The target is an EfeO-type cupredoxin-like domain-containing protein from Lactobacillaceae, possibly a single domain of it: MSEKNEQVVTVDGKYEPNVLTFNQGDEAVLTFNRTSESGCLDAVQSHDFGFQAKLPLNEKVSFDIPTDKAGEFEFACGMNMVKGKIIIK

The starting antibody Fv is: VH: EVQLVQSGAEVKKPGESLKISCKGSGYKFTDDFVGWVRQMPGKGLEWMGLIYPGLSLTEYSPSFQGQVTISADKSITTAYLQWSSLKASDTAMYYCARLYFFGHEVEMSWGQGTLVTVSS VL: DIVMTQTPLSSPVTLGQPASISCRSSQSLLNVFGLNRLSWLQQRPGQPPRLLIYEASKRASGVPDRFSGSGAGTDFTLKISRVEAEDVGVYYCMQTLTPSITFGGGTKVEIK

Computed backbone of the complex, before any changes:
């Protein structure tokens, strides 16, 4: 029985939290919950993890995060300006 | 109604500092970008950079990186463009613009412009 | 930086006749949702720029329907179906795909 480690980012003019930590081997899930109409933050992307998506207001959007390698990884808003960090250790 | 009101025209000498302003109203200042555009006399529009005032995040065009400072004071809903040492080549009209990104839409509001004249 | 190339540089037009302005980008302006992040601006003499067209083809509020935009990816066109005296000015394409925003060089529309 494996348990997913889900961490939720509130998207409200910024990412909160903007740094998230998972352990190697976690079944990691990153969830975005957009709660305000900041246009920069209506999308999220990560080159490191290869995801891109719209963030509809008040609808959660989730991604499975590979945790087989330790490191620091990035996600950002649609214009790649507002940024967050994922640490896998 | 979205409005951007810029500070008045400036006449300066080379080497002087300058800070011009762009006051926004009619929208949530922290939600949108404010950009700065240079237009040299008789020339086209040049993008200088932008700020996201909610987090004080800036992005500069490569041509302007290190040449100007873009900042904002969200308590008075005002963005700034600043030179530490003006050159005659800084003579231009400067516009601020609010960039609104919501879903798949782009909206813009433009300030009236600030004429900066730098002469020896 | 994404290079935006506009042609022609100048478009003298007889009043009531059409005008057509071309803009090419050095790379595709489609975002991840298939939206073209290409806008057209109008700058009348002595005035700040104003938004005419966004998403390549959508008219901004208050823009007359004689203005139309078309194209996708790297090639875009602004058309004025019937030029009026108030349409005199310089027109710019503008990409907003990245925060390193860039403009085309401008096209001056004037009455001959």
């Amino acid at each position: 029985m494996s348990e997913k480690n889900e961490q939720v980012v509130t998207v409200d003019g910024k990412y909160e939290p903007n740094v998230l930590t998972f352990n190697q081997g976690d079944e990691a899930v990153l969830t975005f919950n957009r709660t305000s109409e900041s246009g920069c933050l209506d999308a999220v992307q990560s080159h490191d993890f290869g995801f891109q998506a719209k963030l509809p207001l008040n609808e959660k959007v989730s991604f499975d995060i590979p945790t087989d390698k330790a490191g620091e990884f990035e996600f950002a808003c649609g214009m790649n300006m507002v940024k967050g960090k994922i640490i896998i250790k | 109604e979205v409005q951007l009101v810029q500070s008045g025209a400036e006449v300066k000498k080379p080497g002087e500092s300058l800070k011009i302003s762009c006051k926004g109203s009619g929208y949530k200042f922290t939600d949108d970008f404010v950009g700065w555009v240079r237009q040299m006399p008789g020339k086209g529009l040049e993008w200088m950079g932008l700020i996201y005032p909610g987090l004080s995040l800036t992005e500069y065009s490569p041509s302007f990186q290190g040449q100007v400072t873009i900042s904002a004071d969200k308590s008075i809903t005002t963005a700034y463009l600043q030179w530490s040492s003006l050159k005659a080549s800084d003579t231009a009209m400067y516009y601020c613009a609010r960039l609104y990104f919501f879903g798949h839409e782009v909206e813009m509001s433009w300030g009236q412009g600030t004429l900066v004249t730098v002469s020896s | 930086d994404i290079v935006m190339t506009q042609t022609p540089l100048s478009s003298p037009v007889t009043l009531g006749q059409p005008a057509s302005i071309s803009c090419r980008s050095s790379q595709s302006l489609l975002n991840v949702f298939g939206l073209n992040r290409l806008s057209w601006l109008q700058q009348r003499p002595g005035q700040p720029p104003r938004l005419l067209i966004y998403e390549a083809s959508k008219r901004a509020s208050g823009v007359p329907d004689r203005f139309s935009g078309s194209g996708a990816g790297t090639d875009f066109t602004l058309k004025i179906s019937r030029v009026e005296a108030e349409d005199v000015g310089v027109y710019y394409c503008m990409q907003t795909l990245t925060p390193s925003i860039t403009f085309g060089g401008g096209t001056k529309v004037e009455i001959k």

The site takes in the target loops around G13, E37 to D42 and M79 to V82, plus neighbouring strands bearing A43, Q52 and K54. The heavy chain covers the loops, and light-chain CDR-L1 lies against the strands. Numbering is sequential along each chain, and residues without a chain label are the target's. Every structure and every verdict on binding here comes from computation, with nothing measured.

The first step is heavy-chain D31L in CDR-H1, where the aspartate only grazes E37, S38 and G39. The swap is predicted to be tolerated, and the start remains the running best. Leucine rests on S38 and hydrogen-bonds to it through its own backbone, apparently for no net gain.

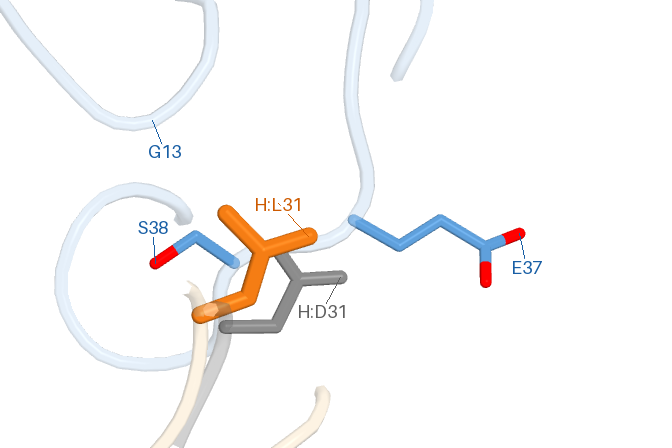
Heavy-chain D31L, with the old side chain gray, the new one orange, and target G13, E37 and S38 blue. Here and below, any dashes link polar atoms that lie close in one sampled model; a bond that most other predictions lack is treated as absent in the text.

Heavy-chain T58I changes a CDR-H2 threonine that just brushes M81. Predicted affinity falls. The variant cannot be placed reliably on the target, and so faint an original contact does not explain the loss.

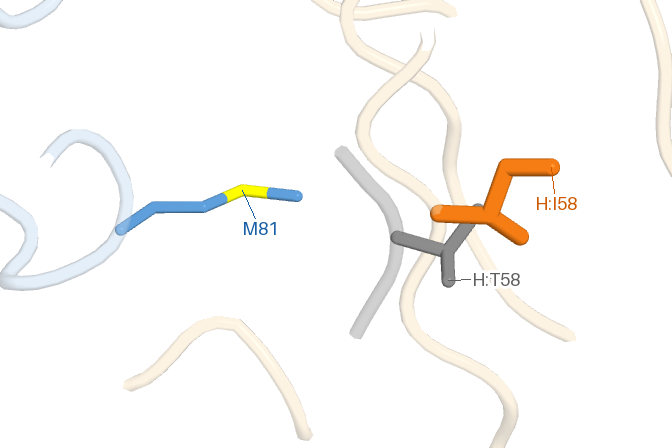
Heavy-chain T58I beside target M81.

Light-chain V32K and F33D come together, replacing a valine that lies on Q52 and a phenylalanine that covers A43 and K54. The pair is predicted to be damaging. No dependable pose emerges. Charged groups may be poor substitutes for nonpolar packing on these strands, though neither swap can be blamed individually.

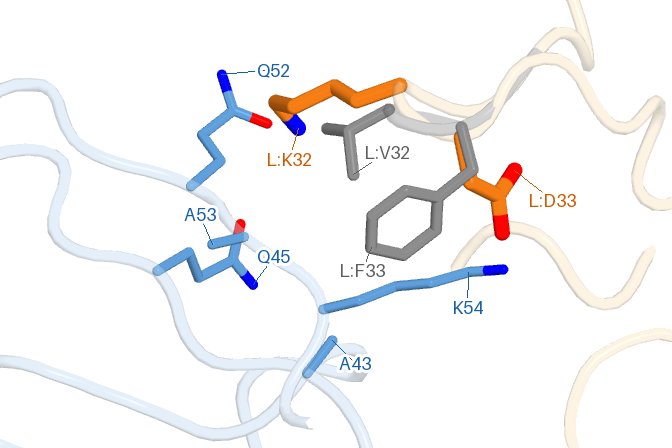
Light-chain V32K and F33D laid onto the earlier pose, with target A43, Q45, Q52, A53 and K54.

In CDR-H3, heavy-chain F102R replaces a ring that leans on E37. Predicted affinity rises sharply, and this becomes the running best. Arginine hydrogen-bonds to the backbone of E37 and G39 and lies against G39 and D42, while heavy-chain Y52 also reaches G39. A positive hydrogen-bond donor probably suits this acidic loop well enough to outweigh the like charge of nearby R34.

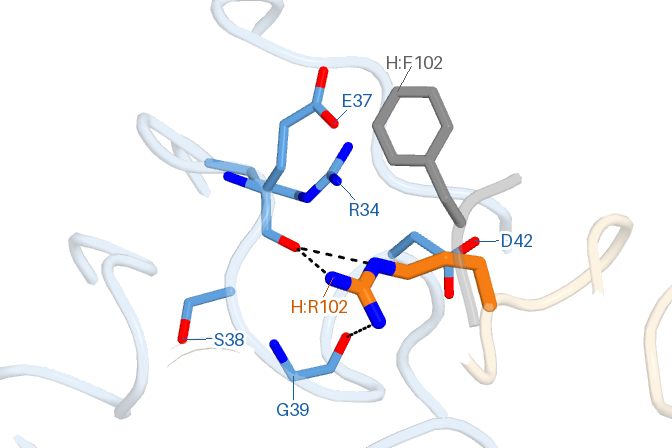
Heavy-chain F102R among target R34, E37, S38, G39 and D42.

The next step pairs heavy-chain Y52M and L57V. The tyrosine hydrogen-bonds to the G13 backbone and touches G39 and V82, and the leucine covers M81 and V82. Predicted affinity drops steeply, and the model gives no trustworthy placement. Methionine lacks the hydroxyl and valine has less reach, so either or both could be responsible.

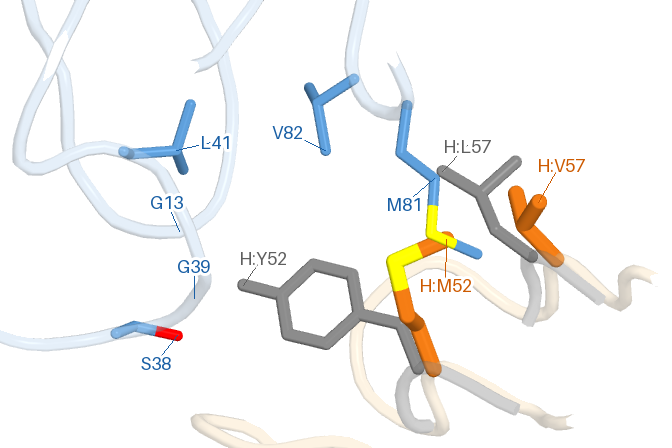
Heavy-chain Y52M and L57V laid onto the earlier pose, near target G13, G39, M81 and V82.

Light-chain F33I alters the ring over A43 and K54 by itself. This swap is predicted to be damaging. Isoleucine keeps both partners and light-chain V32 picks up Q45, so the contacts alone do not account for it. Perhaps a flat ring covers the strands better than a branched side chain.

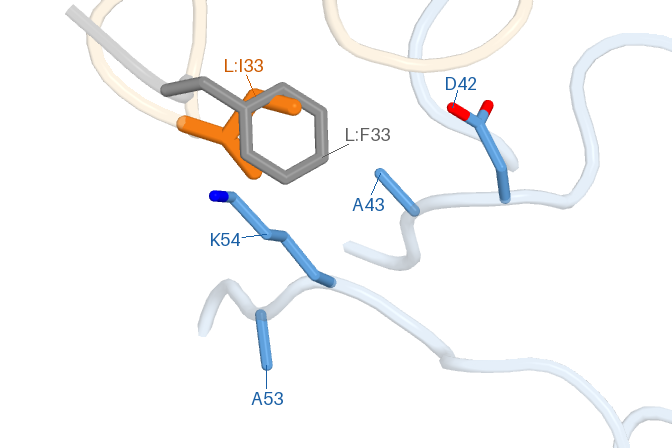
Light-chain F33I with target D42, A43, A53 and K54.

Heavy-chain D31G arrives with heavy-chain F101I. In the running best, the aspartate touches and hydrogen-bonds to S38 and shares a backbone hydrogen bond with G39, while the phenylalanine sits on M79. The combination is predicted to be advantageous, and both swaps carry forward. Glycine keeps the G39 bond and isoleucine keeps M79. Around them, heavy-chain K28 hydrogen-bonds to S38, heavy-chain Y100 does so to E37, and heavy-chain Y52 settles on G13. The loops may fit a little better, but this step cannot say which swap is responsible.

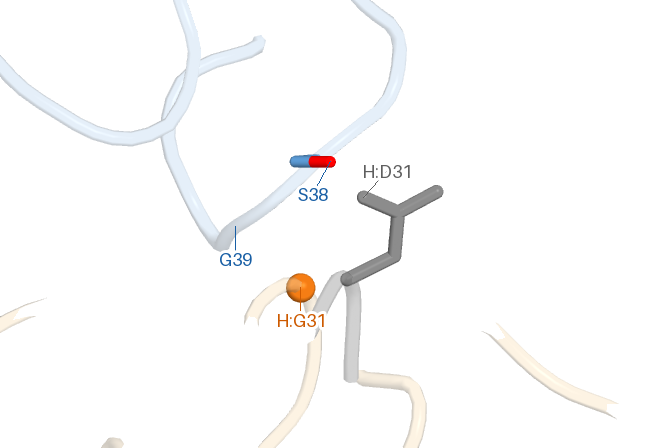
Heavy-chain D31G beside target S38 and G39.

Heavy-chain R102H replaces the arginine, which at this point forms a salt bridge with E37 as well as bonding to the loop backbone and touching G39 and D42. A large fall in predicted affinity follows. Histidine merely skims S38, G39 and D42, and heavy-chain K28, Y52 and Y100 lose S38, G39 and E37 respectively. Shorter and mostly neutral, it seems unable to anchor the loop.

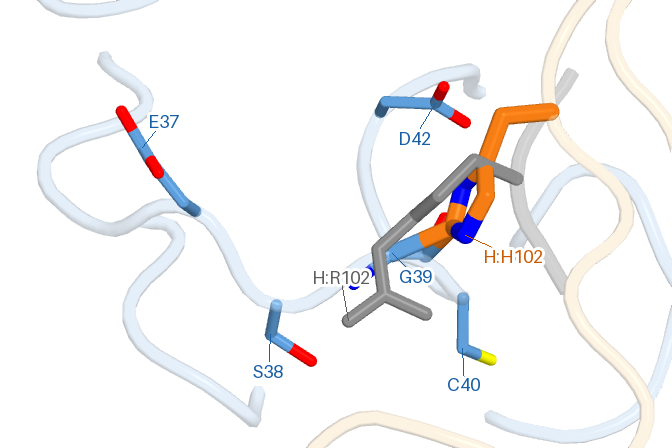
Heavy-chain R102H with target E37, S38, G39, C40 and D42.

Next door, heavy-chain G103L adds a side chain where glycine offers only a backbone hydrogen bond to D42. Predicted affinity rises, and the leucine joins the running best. It keeps that bond and reaches A43 and K54, probably filling space that glycine leaves empty. Light-chain F33 gives up K54, while light-chain V32 gains Q45.

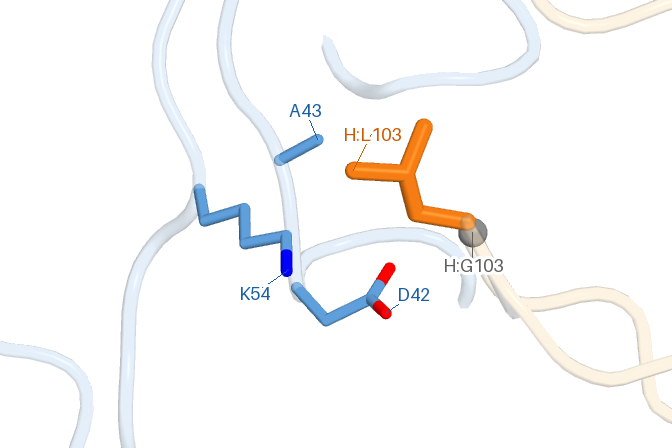
Heavy-chain G103L with target D42, A43 and K54.

Heavy-chain G31D puts the aspartate back in place of a glycine whose backbone bonds to G39. Predicted affinity is essentially unchanged, so glycine stays. Aspartate keeps the G39 bond and regains S38 as heavy-chain K28 lets go of it, which looks like an even trade. This suggests that heavy-chain F101I supplies the earlier paired gain, although it is never tested alone.

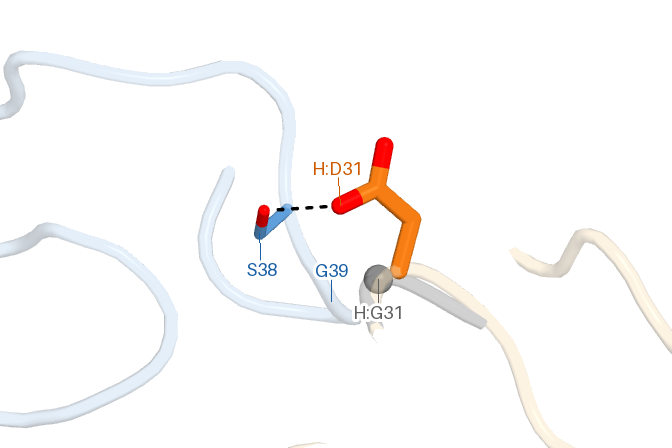
Heavy-chain G31D next to target S38 and G39.

Heavy-chain F33Y and Y100W enlarge two aromatics, the first set against C40, M79 and M81, the second scarcely reaching E37. Together they are predicted to be damaging. Both new residues keep the same partners, leaving the cause unclear. A hydroxyl may be unwelcome among sulfur-containing side chains, or the tryptophan may crowd CDR-H3.

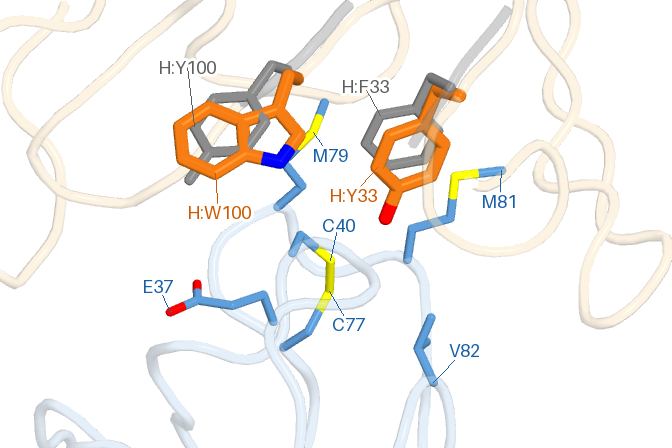
Heavy-chain F33Y and Y100W near target E37, C40, M79 and M81.

Heavy-chain G54R changes a CDR-H2 glycine with no consistent target contact. The prediction is neutral, and the swap is not kept. Arginine forms a salt bridge with D12, bonds to its backbone, and lies on G13 and K14. Repulsion from K14 and the cost of ordering a long side chain may cancel those gains.

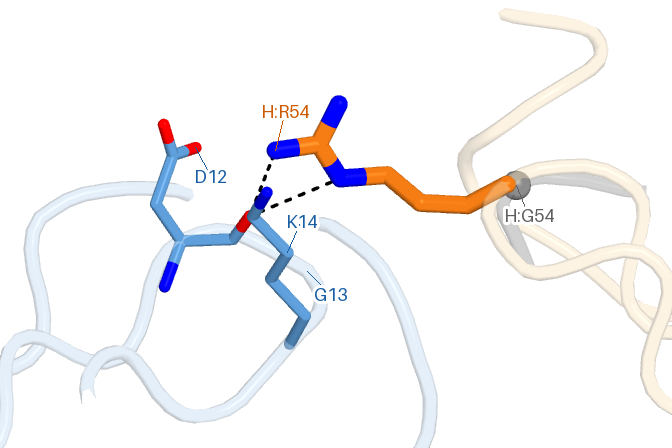
Heavy-chain G54R with target D12, G13 and K14.

Heavy-chain R102Y again exchanges the arginine that bonds to the E37 and G39 backbone and rests on G39 and D42. It is predicted to be severely damaging. Tyrosine touches E37, S38, G39 and D42 and bonds to the S38 backbone, but heavy-chain K28 loses S38 and heavy-chain Y52 loses G39. With phenylalanine, histidine and tyrosine all far behind, arginine's charge and hydrogen-bond geometry appear to matter more than bulk.

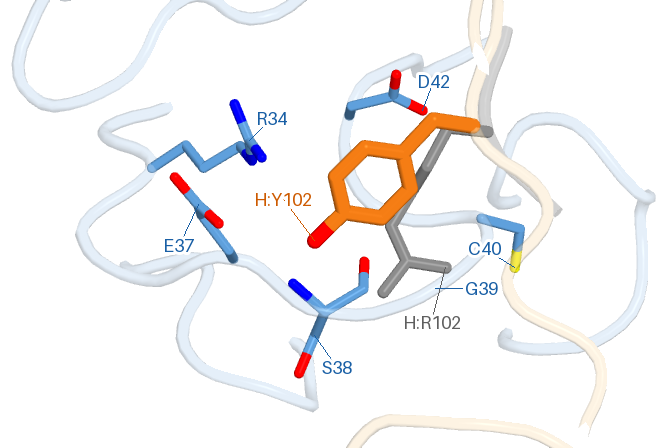
Heavy-chain R102Y among target R34, E37, S38, G39, C40 and D42.

Heavy-chain F33I removes the ring that meets C40, M79 and M81. This is predicted to be tolerated, with the running best unchanged. Isoleucine holds both methionines but not C40. Heavy-chain Y52 takes up M81 as heavy-chain L50 leaves it, and heavy-chain L57 loses V82. Nonpolar cover of the methionines may be enough here, aromatic or otherwise.

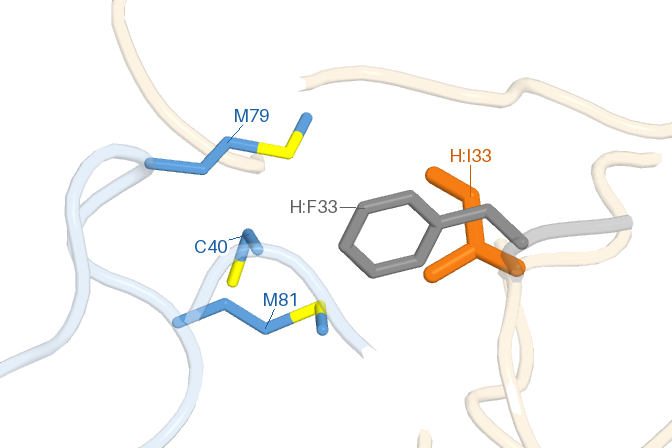
Heavy-chain F33I with target C40, M79 and M81.

In CDR-L3, light-chain P99F replaces a proline now resting on M81. Predicted affinity falls. Phenylalanine still touches M81, so the contacts offer no explanation. Proline's compact, rigid ring may help shape its own loop.

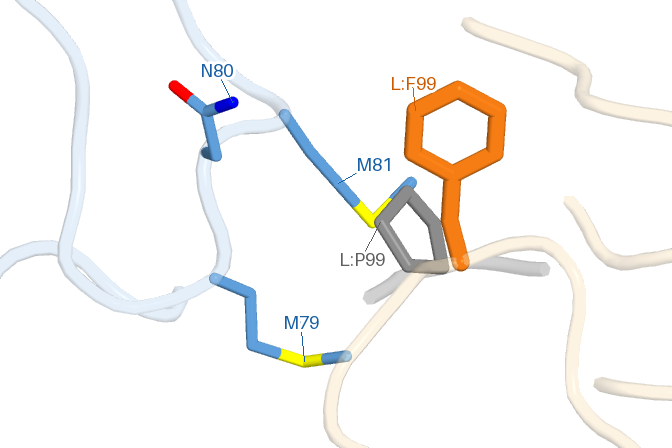
Light-chain P99F near target M79, N80 and M81.

Heavy-chain L50Y changes another neighbour of M81. The swap is predicted to be damaging, even though tyrosine reaches M79 as well as M81. A larger, more polar side chain probably fits less comfortably beside the methionines.

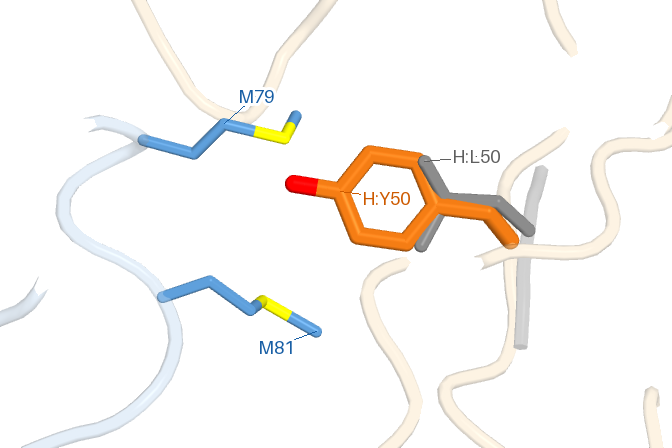
Heavy-chain L50Y beside target M79 and M81.

Heavy-chain L57K puts a charge where leucine covers M81 and V82. Predicted affinity holds about level, and leucine is retained. Lysine loses V82 but stays on M81 and hydrogen-bonds to its backbone, plausibly making up for the lost packing.

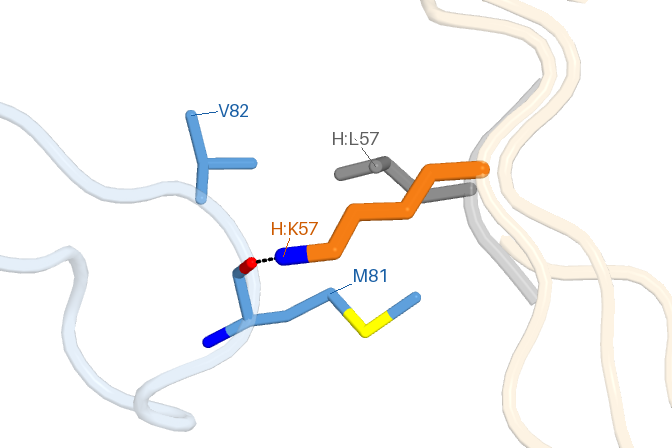
Heavy-chain L57K with target M81 and V82.

Heavy-chain L50W is combined with light-chain F33V. The leucine touches M81, and the phenylalanine now lies across A43, Q52 and A53. Predicted affinity falls steeply. Tryptophan contacts M79 and M81 while heavy-chain F33 loses M79, and valine meets only K54. Crowding at the methionines and poorer strand coverage could both contribute, in line with the single swaps at these positions, but their shares cannot be separated.

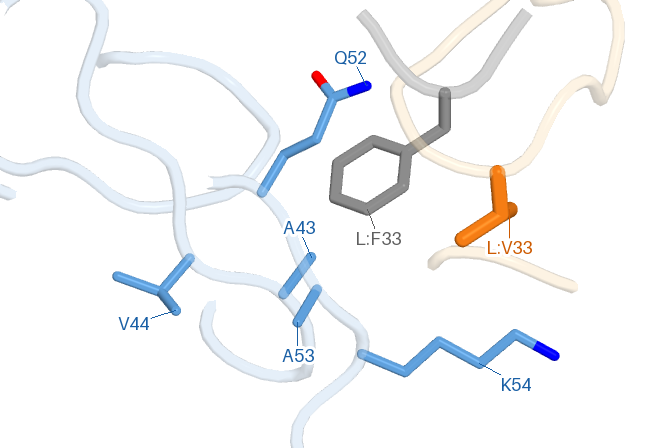
Light-chain F33V with target A43, V44, Q52, A53 and K54.

The best design overall carries heavy-chain D31G, F101I, R102 in place of F102, and G103L, with predicted affinity far above the start: VH: EVQLVQSGAEVKKPGESLKISCKGSGYKFTGDFVGWVRQMPGKGLEWMGLIYPGLSLTEYSPSFQGQVTISADKSITTAYLQWSSLKASDTAMYYCARLYIRLHEVEMSWGQGTLVTVSS VL: DIVMTQTPLSSPVTLGQPASISCRSSQSLLNVFGLNRLSWLQQRPGQPPRLLIYEASKRASGVPDRFSGSGAGTDFTLKISRVEAEDVGVYYCMQTLTPSITFGGGTKVEIK

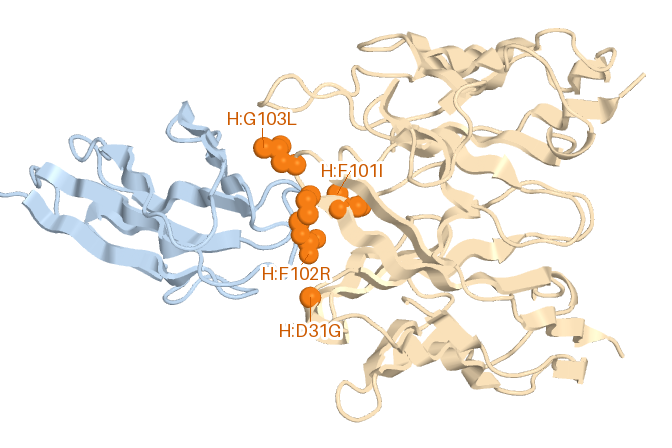
The final complex, with the target pale blue, the binder pale orange, and side chains that differ from the start as orange spheres.

Against this target, the predictions favor above all an arginine at heavy-chain 102, hydrogen-bonded to the backbone of the acidic E37 to D42 loop. They favor aliphatic residues on either side of it: leucine at heavy-chain 103 against A43 and K54 and, less certainly, isoleucine at heavy-chain 101 against M79. The methionine patch is best served by nonpolar partners, namely phenylalanine or isoleucine at heavy-chain 33, leucine at heavy-chain 50 and proline at light-chain 99. On the strands, phenylalanine is preferred at light-chain 33.

Heavy-chain T58 is worth keeping, as is heavy-chain Y52 with its bond to the G13 backbone, though the evidence for the tyrosine comes from a paired swap. Heavy-chain 31 is permissive, and heavy-chain 54 and 57 accept arginine and lysine respectively without predicted gain. The predictions argue against rings at heavy-chain 102, bulky aromatics at heavy-chain 50 or light-chain 99, and smaller or charged replacements for the CDR-L1 phenylalanine.